Interviewer: What is the target, and where does the binder sit?

Designer: It is VapC, a bacterial ribonuclease. A 91-residue minibinder pairs with one of its strands and reaches onto nearby helices and loops. Every structure and outcome here is computed rather than measured.

Interviewer: The target sequence is MILLDTHAWIWWAASSPNLSRKAARAIETAKTIYISAISCWEVAMLVAKNRLVLDRDVEIWLDQALKLPGVEMVPLTHKIAVRSTRLGTGFHGDPVDCILVATALEYACPIISKDERISHYPHMRVVW

The starting binder is MRFDRRRIIIDVARFSDGFIYFFDDGSSLVARRRPDGSYDLRYAPANSDLDGDVVAVRSRFPSPESEVRRARREGRRVNERLGLEDVEFAD

Here is the predicted structure of the unmutated complex.
Amino acid sequence: MILLDTHAWIWWAASSPNLSRKAARAIETAKTIYISAISCWEVAMLVAKNRLVLDRDVEIWLDQALKLPGVEMVPLTHKIAVRSTRLGTGFHGDPVDCILVATALEYACPIISKDERISHYPHMRVVW
Amino acid sequence: MRFDRRRIIIDVARFSDGFIYFFDDGSSLVARRRPDGSYDLRYAPANSDLDGDVVAVRSRFPSPESEVRRARREGRRVNERLGLEDVEFAD
């Protein structure tokens, strides 16, 4: 099982060379690919701000991306929400990063991420 | 617009207010139509980063409708009007 951060998810869904070969292999071999509901929001926000331009309507894109084989959307539960505030002094990421890290910890899986703040968090297994 | 190397259009996404050309080198051209019929053109390099650049996404999903063949006939006139040199549609 693995969790994608939002950037990794976008790059994977686009078959983009921005996704590292190691990350692409980890995604390809994973039994289950978790996508946080917060990443869905982040994609929608990037589109609304014209930072991300998808080849189709964002709602259609999200629906299709989440139906790919092995992909499972995971909710922002109250347990994850609380845990995201209790990551300790070793992590100073923004709220989305906190939720993604807390999600990966709750599911006991590595996160696919290029973000150095996440990779420098001592309790996190990171693939890039 | 003029590119330093020939670009091959491998896919097209169309909207009511514009289109995206996806190129063989992983870059894209985003065209947004203004009310006066002119276009705003934004180039998205292959290495575009979400921090400060626009990123255009060509999805890997099994059934996006590709409009390359349909756009081929109309695209010569559009590309000429927009001054897009050194772009070609894929065979």
């Amino acid at each position: 099982m693995i969790l994608l951060d939002t950037h990794a998810w976008i790059w994977w869904a686009a078959s983009s060379p921005n996704l590292s070969r190691k990350a692409a292999r980890a995604i390809e071999t994973a039994k289950t690919i978790y996508i946080s509901a917060i990443s869905c929001w982040e994609v929608a926000m990037l589109v609304a701000k014209n930072r991300l331009v998808l080849d189709r309507d964002v709602e259609i894109w999200l629906d299709q991306a989440l139906k790919l084989p092995g992909v499972e959307m995971v909710p922002l539960t109250h347990k994850i929400a609380v845990r995201s505030t209790r990551l300790g002094t070793g992590f100073h990421g923004d709220p989305v990063d906190c939720i993604l890290v807390a999600t990966a910890l709750e599911y006991a899986c590595p996160i696919i991420s290029k973000d150095e703040r996440i990779s420098h968090y001592p309790h996190m297994r990171v693939v890039w | 617009m003029r590119f330093d190397r020939r670009r091959i259009i491998i896919d097209v996404a169309r909207f009511s207010d514009g289109f995206i050309y996806f190129f063989d080198d992983g870059s894209s051209l985003v065209a947004r139509r203004r009310p006066d019929g002119s276009y705003d053109l934004r180039y998205a390099p292959a290495n575009s980063d979400l921090d400060g650049d626009v990123v255009a996404v060509r999805s890997r999903f099994p059934s996006p409708e590709s409009e390359v063949r349909r756009a081929r006939r109309e695209g010569r006139r559009v590309n000429e009007r927009l001054g897009l040199e050194d772009v070609e549609f894929a065979d």

What comes of the first trial, D53R with P64W in the binder?

Designer: The predicted effect is negative. Both are loop positions: D53 grazes target R51, and P64 has no stable contact. The variant cannot be placed reliably, so contacts offer no explanation. The start remains the parent, meaning the best design so far.

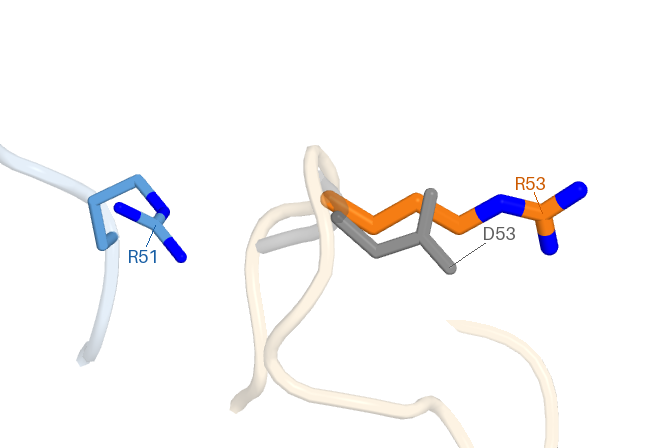
D53R beside target R51, with the old side chain gray, the new one orange and target residues blue. Dashes in these pictures mark polar contacts in a single prediction; the description keeps to bonds found in a majority of the models.

Interviewer: What about F15L?

Designer: Predicted affinity increases sharply, and this becomes the parent. On the binder's first strand, phenylalanine lies against target D55, whereas leucine meets target V53, plausibly a better partner for a hydrophobic side chain. Binder P62 also gains a backbone hydrogen bond to target R56.

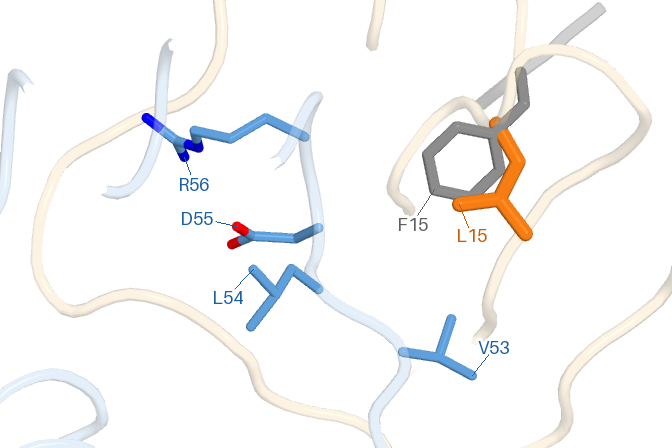
F15L with target V53, L54, D55 and R56.

Interviewer: And I20L with L50F?

Designer: The pair is predicted to bind far better, and both swaps carry forward. In a binder loop, F50 keeps leucine's contacts with target H7, R51 and L52 and adds I10, W11 and L46. On the second strand, residue 20 loosens against target V53. The ring probably fills a largely hydrophobic patch, though this trial cannot apportion the credit.

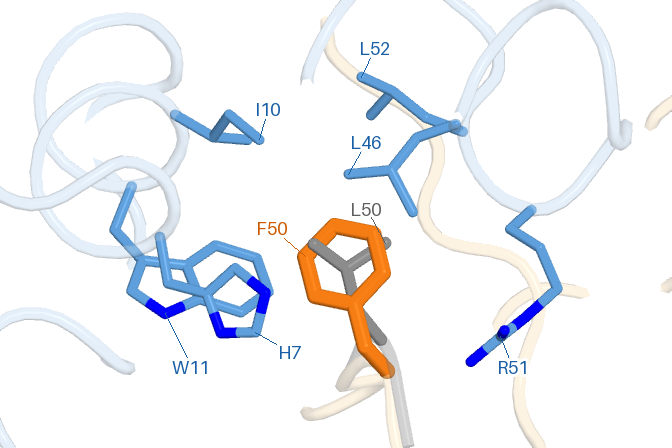
L50F with target H7, I10, W11, L46, R51 and L52.

Interviewer: How does V57A fare?

Designer: Predicted affinity decreases. On the binder's fifth strand, alanine preserves the backbone hydrogen bonds with target V53 and D55 but loses valine's packing against target A14 and L54. Strand pairing apparently benefits from side-chain support.

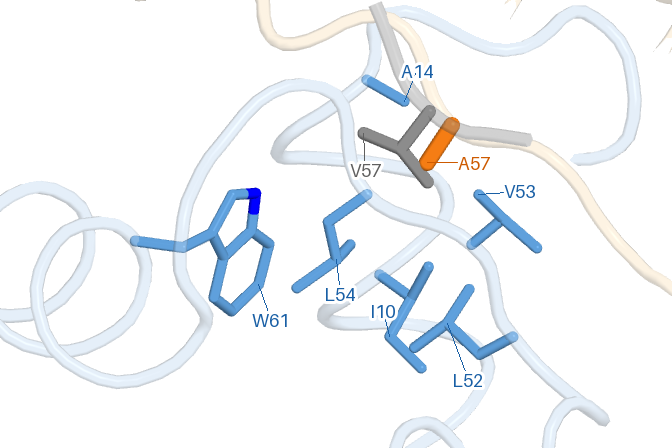
V57A with target I10, A14, L52, V53, L54 and W61.

Interviewer: What do L15V and G52Y do?

Designer: They are predicted to diminish binding. The shorter valine only brushes target V53, while tyrosine in the loop loses glycine's faint contact with target R51. Reduced reach at 15 could matter, as could losing a flexible glycine.

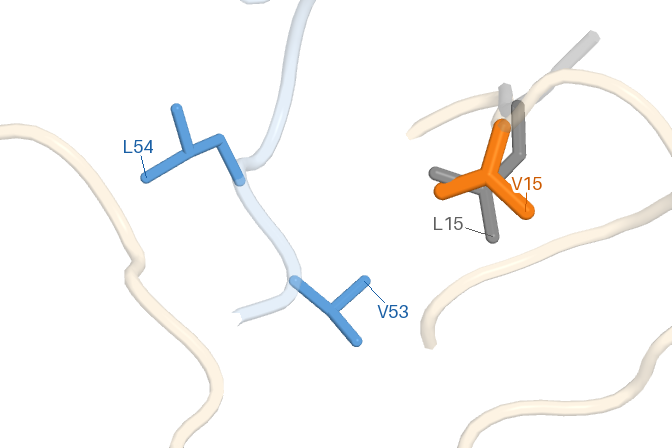
L15V with target V53 and L54.

Interviewer: And F50M with R60Y?

Designer: That variant is predicted to bind worse. Methionine retains target H7, I10 and L46 but gives up W11 and L52. In its loop, Y60 keeps arginine's contacts with target W12 and A13. This points toward the missing ring at 50 without isolating it.

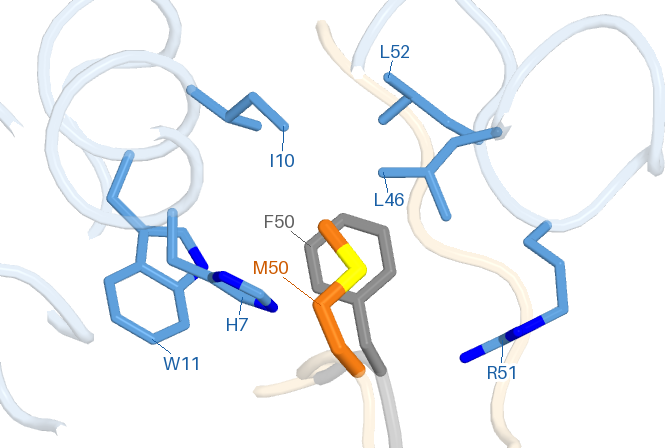
F50M with target H7, I10, W11, L46, R51 and L52.

Interviewer: What about F50V alone?

Designer: Its predicted effect is negative. Valine holds no lasting contact, and even the backbone bond to target R51 disappears. It seems too short for the patch that phenylalanine covers.

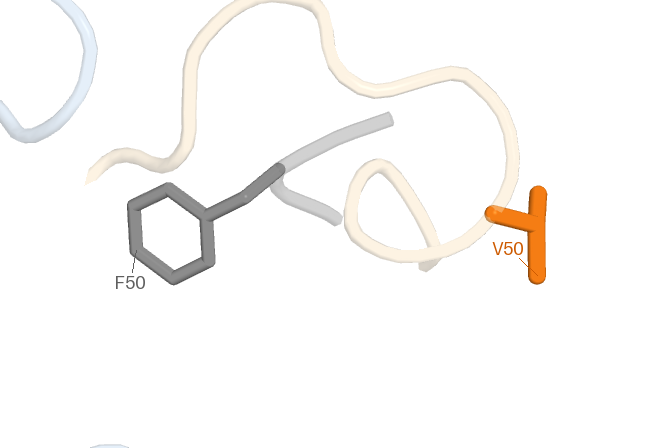
F50V, with the old binder laid onto the new pose and no target residues drawn.

Interviewer: What happens with S48Q and S59Y?

Designer: Predicted affinity decreases steeply. In the parent's loops, S48 bonds through its backbone to target N18, and S59 hydrogen-bonds to target D55 and W61. Tyrosine may be too bulky there, but without a dependable pose for the variant, that is conjecture.

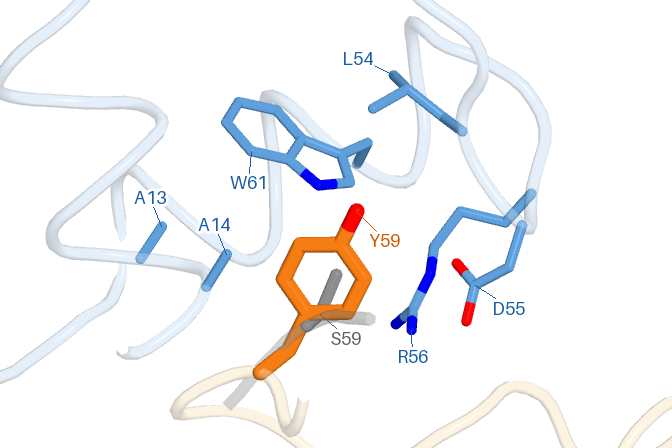
S59Y with target A13, A14, L54, D55, R56 and W61.

Interviewer: How about F22N with R42V?

Designer: These are predicted to diminish binding. On the second strand, F22 rests against target D55, and on the fourth, R42 skims target N50. Neither replacement maintains contact. Losing the ring's broad surface may be the larger cost, though the swaps are not separated.

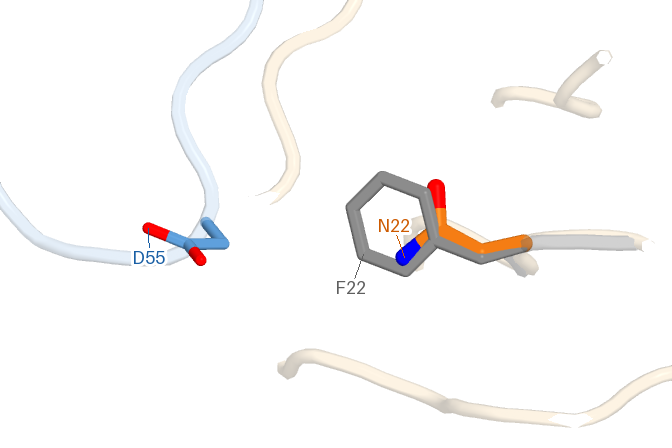
F22N with target D55.

Interviewer: And R32T with V55L?

Designer: The predicted effect is negative. On the fifth strand, leucine keeps valine's backbone pairing and its contact with target L52 but loses target W11. On the third, threonine drops arginine's light contacts with target N50 and V53. New contacts elsewhere, including binder V54 against target V53, do not compensate. Valine's compact branching may fit better.

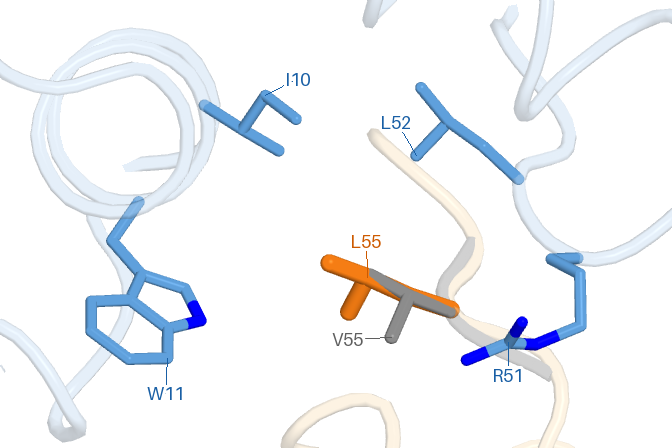
V55L with target I10, W11, R51 and L52.

Interviewer: What does S48A do?

Designer: Predicted affinity is essentially unchanged, so the parent stays. The bond to target N18 uses the binder's backbone, which alanine supplies equally well. Binder R60 gains a hydrogen bond to the backbone of target W12, with no evident benefit.

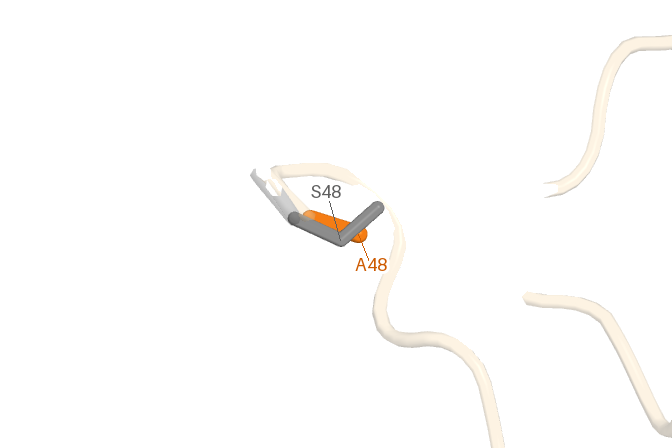
S48A, with no target residue near enough to draw.

Interviewer: And S48E with R60E?

Designer: This pair is predicted to bind far worse. E48 loses the bond to target N18, which binder N47 picks up. E60 keeps its backbone bond with target A13 but trades packing on target W12 and A13 for S15. Binder V57 also loses target A14. One or both glutamates may unsettle these loops.

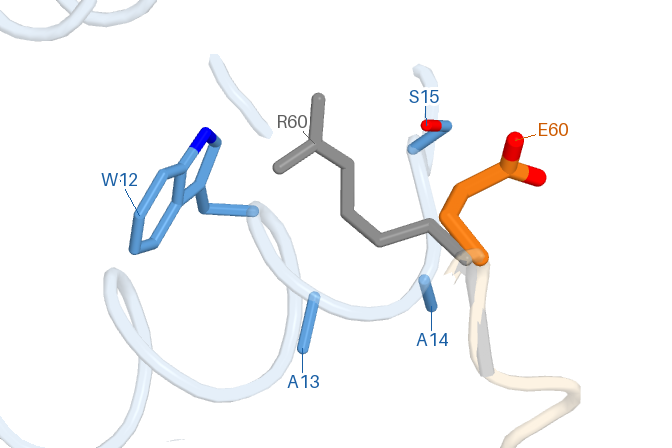
R60E with target W12, A13, A14 and S15.

Interviewer: What comes of R58N with F61Y?

Designer: The predicted effect is strongly negative. In the parent's loop, R58 makes only glancing contacts, but F61 nestles among target R56, W61, Q64, A65 and L68. An added hydroxyl might be hard to bury there, although the variant's placement is too uncertain to tell, and either swap could be responsible.

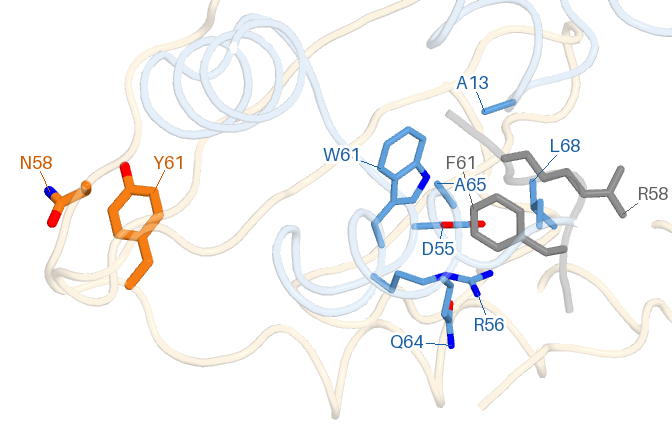
F61Y and R58N laid onto the earlier design's pose, with target A13, D55, R56, W61, Q64, A65 and L68.

Interviewer: How do F50L and S59N fare?

Designer: Predicted affinity decreases greatly. Leucine loses target I10, W11 and L52. Asparagine still hydrogen-bonds to target D55 and W61, but backbone bonds vanish from binder residues 57 and 59 to target D55, and from binder P62 to target R56. Thinner packing and a displaced loop may both contribute.

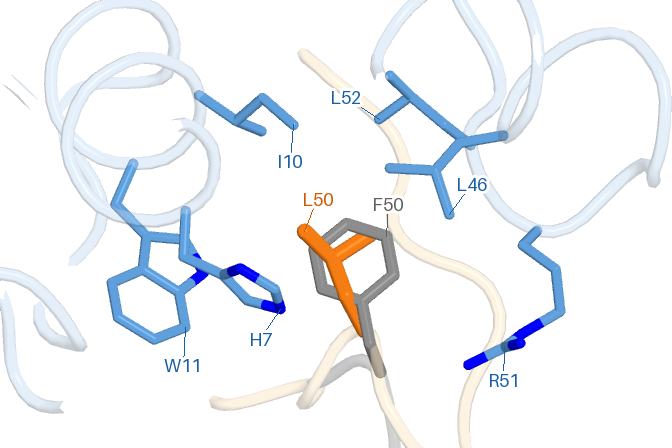
F50L with target H7, I10, W11, L46, R51 and L52.

Interviewer: And R32E with F50D?

Designer: They are predicted to diminish binding severely. E32 only grazes target N50. D50 keeps the backbone bond to target R51 but none of the ring's packing, consistent with a small, charged side chain being ill suited to a hydrophobic patch.

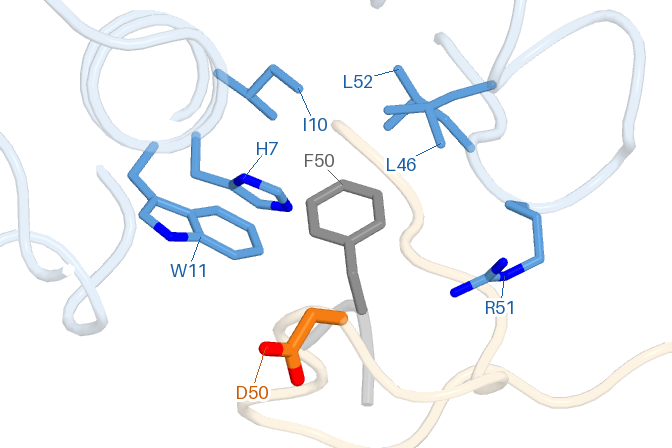
F50D with target H7, I10, W11, L46, R51 and L52.

Interviewer: What about S48A with S63R?

Designer: Together they are predicted to boost binding, giving a new parent. Since S48A alone makes little difference, S63R likely supplies the gain. This loop residue exchanges a hydrogen bond to target R56 for packing against target D55 and R56. The longer side chain's contact apparently outweighs bringing two positive charges close.

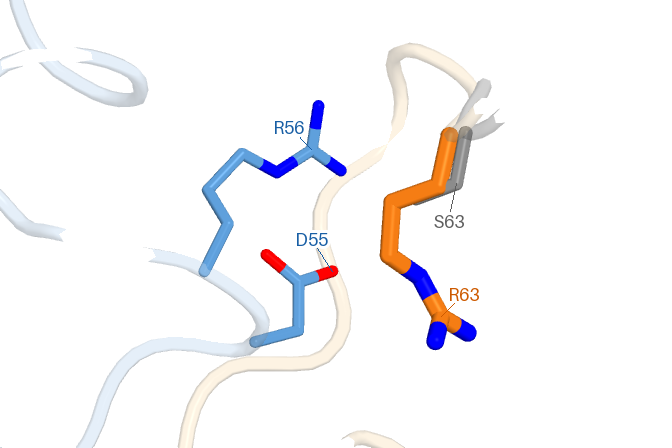
S63R with target D55 and R56.

Interviewer: And R32V?

Designer: The predicted effect is about neutral, and the swap is not kept. Faint contacts with target N50 and V53 disappear, while binder R42 gains a hydrogen bond to target N50's backbone and binder R60 gains one to target S15. Position 32 appears peripheral.

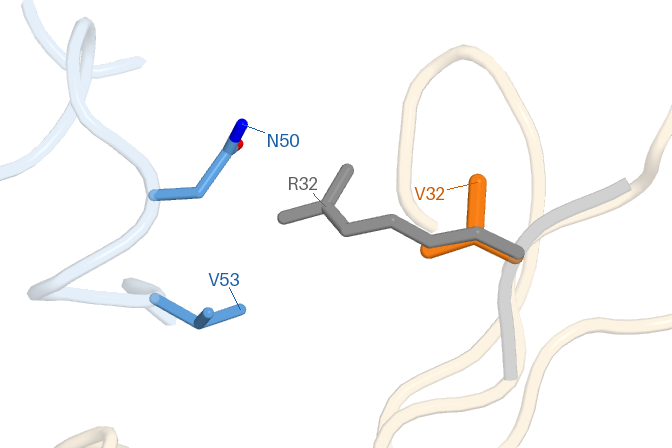
R32V with target N50 and V53.

Interviewer: Which design is best overall?

Designer: The one carrying F15L, I20L, S48A, L50F and S63R. It is predicted to bind far better than the start, with a confidently modelled interface. Its sequence is MRFDRRRIIIDVARLSDGFLYFFDDGSSLVARRRPDGSYDLRYAPANADFDGDVVAVRSRFPRPESEVRRARREGRRVNERLGLEDVEFAD

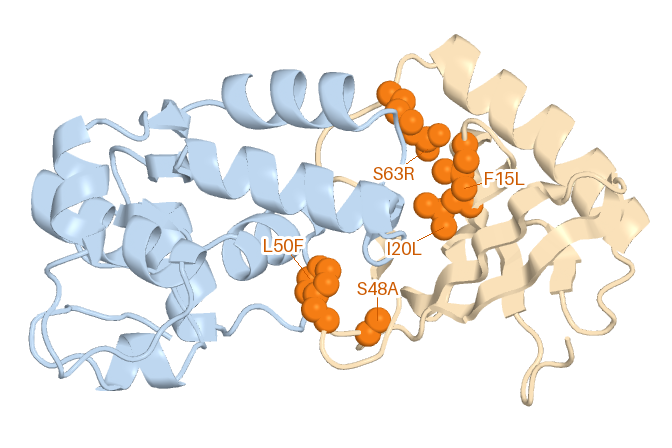
The final complex, with the target pale blue, the binder pale orange and side chains that differ from the start as orange spheres.

Interviewer: What does this target want from a binder?

Designer: The predictions favor a strand paired with the backbone of target R51, V53 and D55, with valines at binder positions 55 and 57 packing alongside. On one side, they favor phenylalanine at 50 over the hydrophobic patch around target W11. On the other, the preferred binder loop has a small, hydrogen-bonding S59, R60 against target W12 and A13, an aromatic F61 and a long R63. Binder L15 against target V53 and F22 against target D55 round out the surface.

They disfavor shortening binder residue 50 or 57. On the weaker evidence of paired swaps, they also argue against acidic residues at 48, 50 or 60, extra bulk at 55 or 59, and tyrosine at 61.